User: The target is a fimbrial protein from Serratia, possibly just one domain of it. Where does this 82-residue minibinder sit on it?

Target: MRKLKQTESQSVRWRKTLVFGLILPVTLFSDDSHAATTLNITGTLITSPSCVINGNKVIEVNFGNNLVTTRVDGSHYMKTLDYQVTCRNITTNALQMQFRGVATGFNPNALQTGQADLGIALSVNGQPLAINSWLKFTYPNKPLLQAVPVKRPDGVLKPGDFRAAATLIVAYQ

Starting binder: SVKVYVEIDGEFFEYRALNYIKIEDDENNTVTLSFSITTPDSLLERLLGEERTLYVEDGDKTYKMIFIVKMKDGNPEVYQVN

Predicted complex (target, then binder):
Amino acid sequence: MRKLKQTESQSVRWRKTLVFGLILPVTLFSDDSHAATTLNITGTLITSPSCVINGNKVIEVNFGNNLVTTRVDGSHYMKTLDYQVTCRNITTNALQMQFRGVATGFNPNALQTGQADLGIALSVNGQPLAINSWLKFTYPNKPLLQAVPVKRPDGVLKPGDFRAAATLIVAYQ
Amino acid sequence: SVKVYVEIDGEFFEYRALNYIKIEDDENNTVTLSFSITTPDSLLERLLGEERTLYVEDGDKTYKMIFIVKMKDGNPEVYQVN
Repeated sequence: MRKLKQTESQSVRWRKTLVFGLILPVTLFSDDSHAATTLNITGTLITSPSCVINGNKVIEVNFGNNLVTTRVDGSHYMKTLDYQVTCRNITTNALQMQFRGVATGFNPNALQTGQADLGIALSVNGQPLAINSWLKFTYPNKPLLQAVPVKRPDGVLKPGDFRAAATLIVAYQ
Repeated sequence: SVKVYVEIDGEFFEYRALNYIKIEDDENNTVTLSFSITTPDSLLERLLGEERTLYVEDGDKTYKMIFIVKMKDGNPEVYQVN
């Protein structure tokens, strides 16, 4: 029984005795005048949240000049990034951030430094963070970001200055 | 379906977006939305002449627009304020 049978029976009583001639021209209260209006809406919106990172100041991480090259293993010399993120007028707290930069060939989580066997690896809340990859977070709870020197597995590090750079970008998820 | 919420005096009114078009421009970090809503005349009267906020829920994304409705030549027209 798949078909619904809610049909009106024929019904003689429904044979509407065509009593025309009755007063019923009192039809006057059917008023279906317009009760609603269609509004056409077009707008262009900026898709980036309005956020200020570290007061527009560079987030600096200094590893010092006394690193022991043979101790560089992705754990020694780890530094925590000291940074602030302030967002205004955001429509959701579901945000994401990304370090934009040039990764090493040997480690996608590490920024190039100008020394081929040396990179600066990034991590978030203790987990690796790939360069140019998005990390989800819920504002205002900012991630714990850390940076640590890493070496190519069969590389040999030389003493000397090194630098790495990245841009921190914040967007909606 | 894409839902639209219009805030009036702290209350939210839900609409279905009709003829919804979204154009994303990743180079300029913008999105352009075009759609229609059908609103009761009693709510239209509360929208006229005041800056109001609407929200567009499209999947996991929510867009916020500030708009104003003005009468022009006997027709309500909507203008983005932000």

Expert: Its fourth strand pairs, backbone to backbone, with the target strand around Thr37 to Thr47. Nonpolar binder side chains surround the target's Leu39, Ile41 and Leu45, while polar ones hydrogen-bond to its Asn40, Thr42 and Thr44. All structures and binding effects here are computed rather than measured. Each step is compared with the reference, the best design so far.

User: What does p.Leu33Tyr do?

Expert: Binder Leu33 makes a backbone hydrogen bond with target Gly43. The mutation is disfavored by the calculation. Tyrosine keeps that bond and reaches target Leu45, but the pose shifts and binder Leu54 leaves target Ile41. The ring may disturb the neighboring packing.

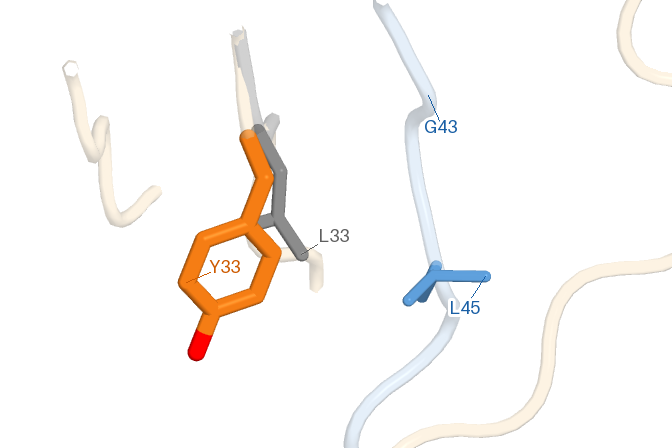
p.Leu33Tyr near target Gly43 and Leu45, with the old side chain gray, the new one orange and target residues blue. Each close-up shows one of several predicted models, with close polar atoms joined by dashes; the text follows the consensus of the predictions, so the two can differ.

User: And p.Thr39Ile?

Expert: Binder Thr39 pairs with target Thr37 and rests against target Leu39. Predicted binding is about unchanged, so the reference stays. Isoleucine keeps both contacts in a shifted pose, while binder Ile37 and Leu44 lose target Leu39, perhaps offsetting any hydrophobic benefit.

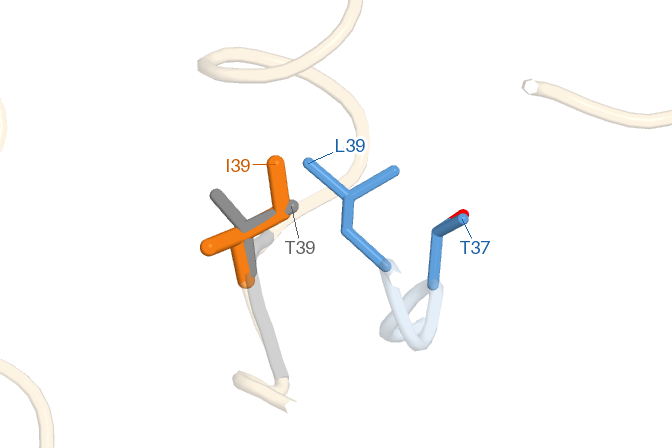
p.Thr39Ile beside target Thr37 and Leu39.

User: What about p.Thr39Val?

Expert: This replaces the same threonine, next to target Thr37 and Leu39. Again the calculation sees little difference. Valine keeps and loses the same contacts with target Leu39 as isoleucine, and binder residues 11 to 13 meet the target's N-terminus. The threonine hydroxyl seems dispensable.

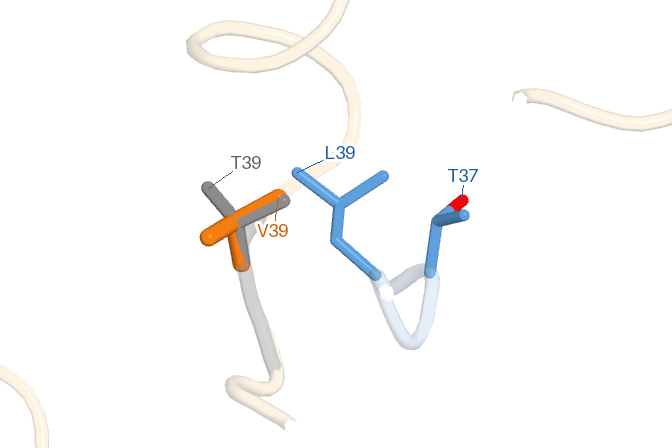
p.Thr39Val with target Thr37 and Leu39.

User: How does p.Leu33Arg fare?

Expert: The leucine, paired with target Gly43, gives way to a long, charged side chain. The result is a poorer predicted binder. The backbone bond survives, but the pose moves and binder Leu54 loses target Ile41, as with tyrosine. Larger, more polar residues appear to fit badly here.

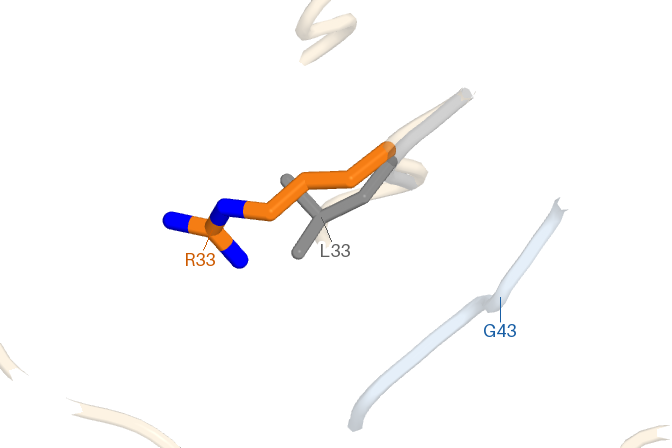
p.Leu33Arg opposite target Gly43.

User: What happens with p.Val31Trp?

Expert: Binder Val31 pairs with target Leu45, and its side chain touches both that leucine and target Thr47. The predicted loss is large. No reliable pose emerges, so new contacts are unknown, though the indole may be too bulky for this spot.

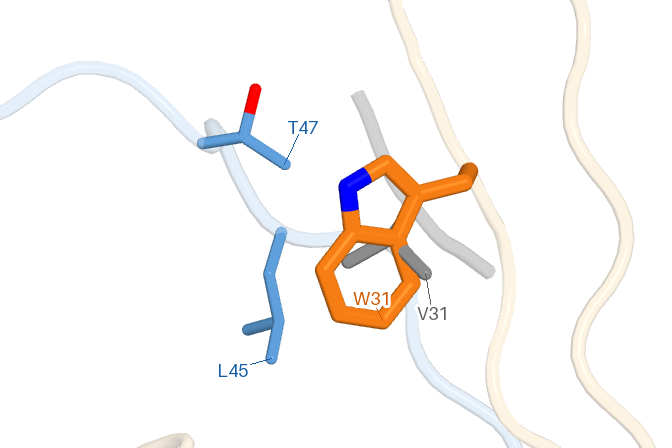
p.Val31Trp overlaid on the reference pose, near target Leu45 and Thr47.

User: And p.Phe35Ala?

Expert: Binder Phe35 meets target Ile41 through both backbone and ring. The calculation disfavors the mutation. Alanine retains only the backbone bond, and in the shifted pose binder Met65 also loses that isoleucine. Removing the ring probably leaves a hydrophobic gap.

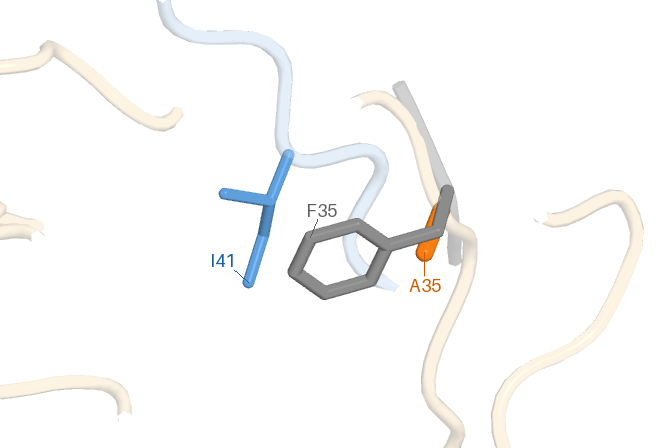
p.Phe35Ala facing target Ile41.

User: What of p.Thr32Asn?

Expert: Binder Thr32 hydrogen-bonds to target Thr44. This step is roughly neutral in the prediction and is not kept. Asparagine preserves the bond and nestles against that threonine, while the pose shifts and binder Ser34 loses its bond to target Thr42. These changes may cancel out.

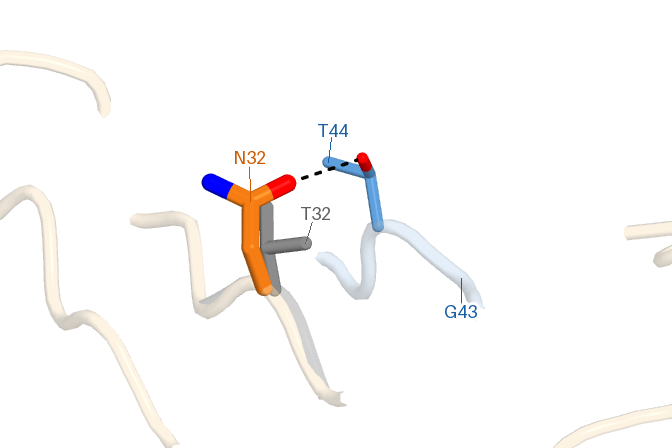
p.Thr32Asn alongside target Gly43 and Thr44.

User: Does p.Thr30Ser matter?

Expert: Binder Thr30 leans on target Thr44. Predicted binding hardly changes. Serine only grazes target residues 44 to 47, suggesting that the missing methyl group contributes little.

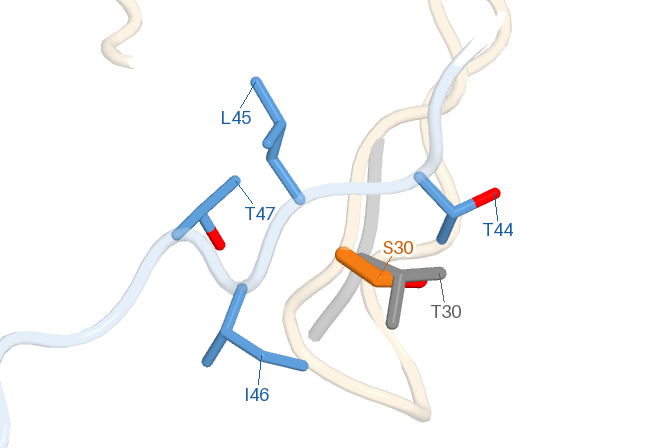
p.Thr30Ser near target Thr44, Leu45, Ile46 and Thr47.

User: What does p.Lys64Tyr do?

Expert: Binder Lys64, on the sixth strand, just brushes target Leu45. The mutation is favored by the calculation and becomes the reference. The pose shifts, with tyrosine lying against target Gln98, Arg100, Trp134 and Ile169, and binder Tyr55 now meeting target Arg100, Thr167 and Ile169. An aromatic ring likely suits this mixed surface better than a positive charge near arginine.

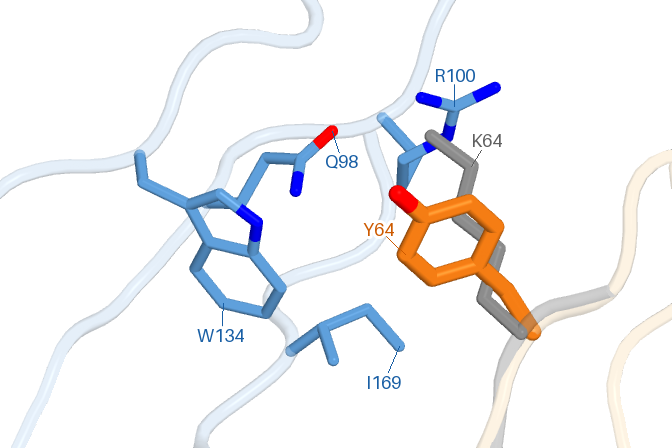
p.Lys64Tyr among target Gln98, Arg100, Trp134 and Ile169.

User: On that background, how about p.Phe12Glu?

Expert: Binder Phe12, on the second strand, only skims target Thr17, Leu18 and Thr167. The variant is a much poorer predicted binder. Glutamate finds no stable partner, the pose moves, and binder Tyr55 loses target Arg100, Thr167 and Ile169. The phenylalanine may support that patch indirectly.

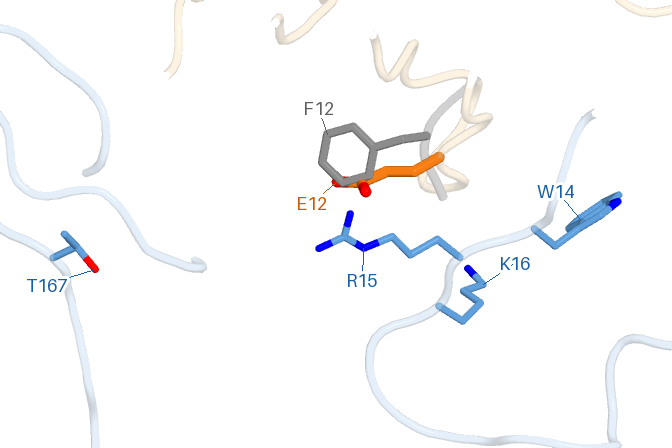
p.Phe12Glu with target Trp14, Arg15, Lys16 and Thr167.

User: And p.Pro76Asp?

Expert: Binder Pro76 sits against target Thr37 and Leu39. A predicted loss follows. Aspartate keeps only the threonine, and as the pose shifts, binder Leu54 loses target Ile41 and binder Tyr55 loses target Arg100 and Thr167. A carboxylate is probably a poor neighbor for the target's leucine.

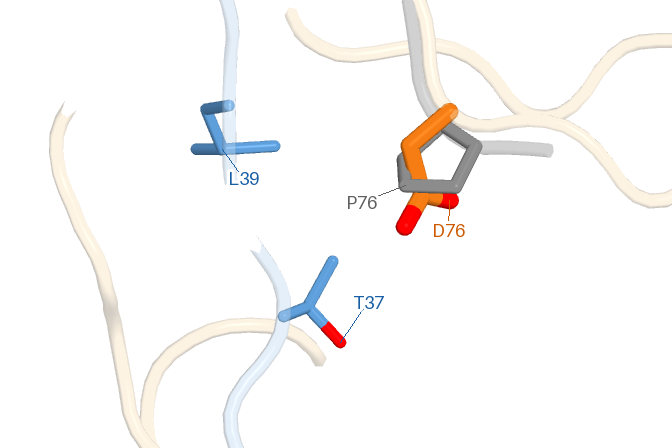
p.Pro76Asp next to target Thr37 and Leu39.

User: What about p.Phe12Asn?

Expert: This replaces the phenylalanine lightly touching target Thr17, Leu18 and Thr167 with a neutral amide. It is disfavored by the calculation, though less than glutamate. Asparagine merely grazes target Thr7 and Glu8, and the shifted pose again strips binder Tyr55 of those same contacts. Losing the ring seems costly even without adding charge.

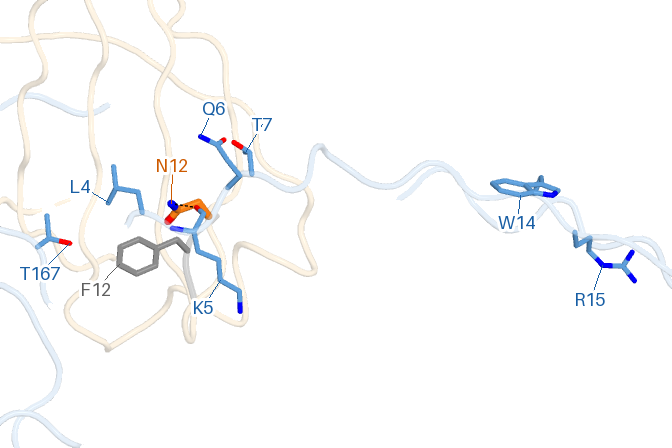
p.Phe12Asn with target Leu4 to Thr7, Trp14, Arg15 and Thr167.

User: How does p.Leu44Ala turn out?

Expert: Binder Leu44, in the first helix, covers target Thr37 and Leu39. Shortening it gives a predicted loss. Alanine reaches only the threonine, and new contacts from binder Asp41 to target Ala36 and Thr37 apparently cannot replace the leucine-to-leucine packing.

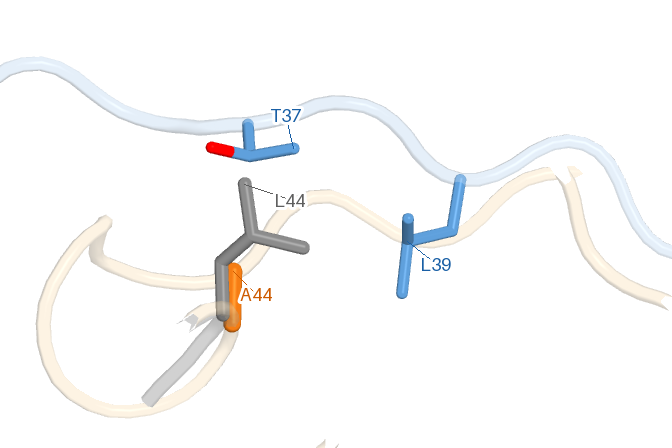
p.Leu44Ala by target Thr37 and Leu39.

User: And p.Thr62Trp?

Expert: Binder Thr62, on the sixth strand, touches target Ile169. The predicted gain is large, and this variant becomes the reference. Residue 62 trades that contact for a hydrogen bond from its backbone to target Ser48, while binder Pro76 loses target Thr37. These contacts do not explain so large an effect.

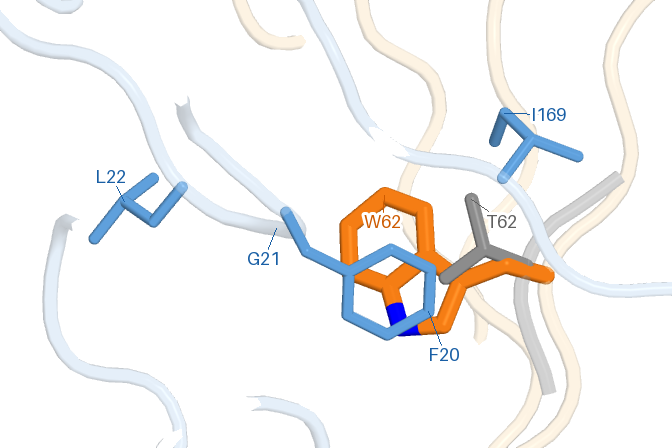
p.Thr62Trp with target Phe20, Gly21, Leu22 and Ile169.

User: What does p.Asp60Gly do?

Expert: Binder Asp60, in a loop, lies against target Ser50 and Val52 and shares a backbone hydrogen bond with target Cys51. The calculation strongly disfavors the mutation. Glycine holds no lasting contact, binder Lys61 loses target Ser48 and Ser50, and binder Tyr63 loses target Ser48. Added flexibility may loosen the whole loop.

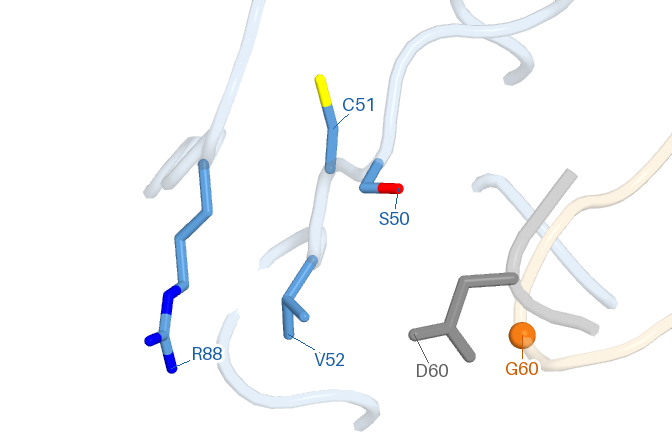
p.Asp60Gly near target Ser50, Cys51, Val52 and Arg88.

User: Which design comes out best overall?

Expert: The one carrying p.Thr62Trp + p.Lys64Tyr. It is a far better predicted binder than the start, with a confidently modelled interface.

Final binder: SVKVYVEIDGEFFEYRALNYIKIEDDENNTVTLSFSITTPDSLLERLLGEERTLYVEDGDKWYYMIFIVKMKDGNPEVYQVN

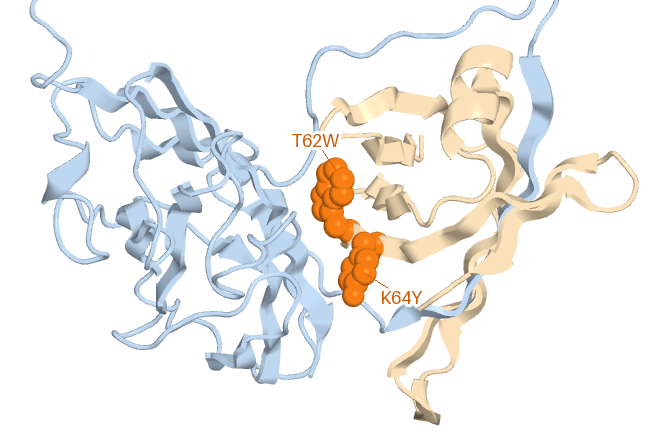
The final complex, with the target pale blue, the binder pale orange and the side chains that differ from the start as orange spheres.

User: So what does this target want from a binder?

Expert: The predictions favor a strand paired along target Thr37 to Thr47, with well-fitted nonpolar side chains around it. On the binder, that means compact Val31 at target Leu45, Leu33 opposite target Gly43, Phe35 on target Ile41, and Leu44 and Pro76 over target Leu39. Binder positions 30, 32 and 39 tolerate conservative swaps.

Beyond that strand, they favor binder Tyr64 against target Gln98, Arg100, Trp134 and Ile169, with Tyr55 alongside, tryptophan at binder position 62, and binder Asp60 at target Ser50 to Val52. They argue against excess bulk at binder positions 31 and 33, alanine at 35 or 44, charge at 33 or 76, glycine at 60, and polar replacements for Phe12, however slight its direct contact looks.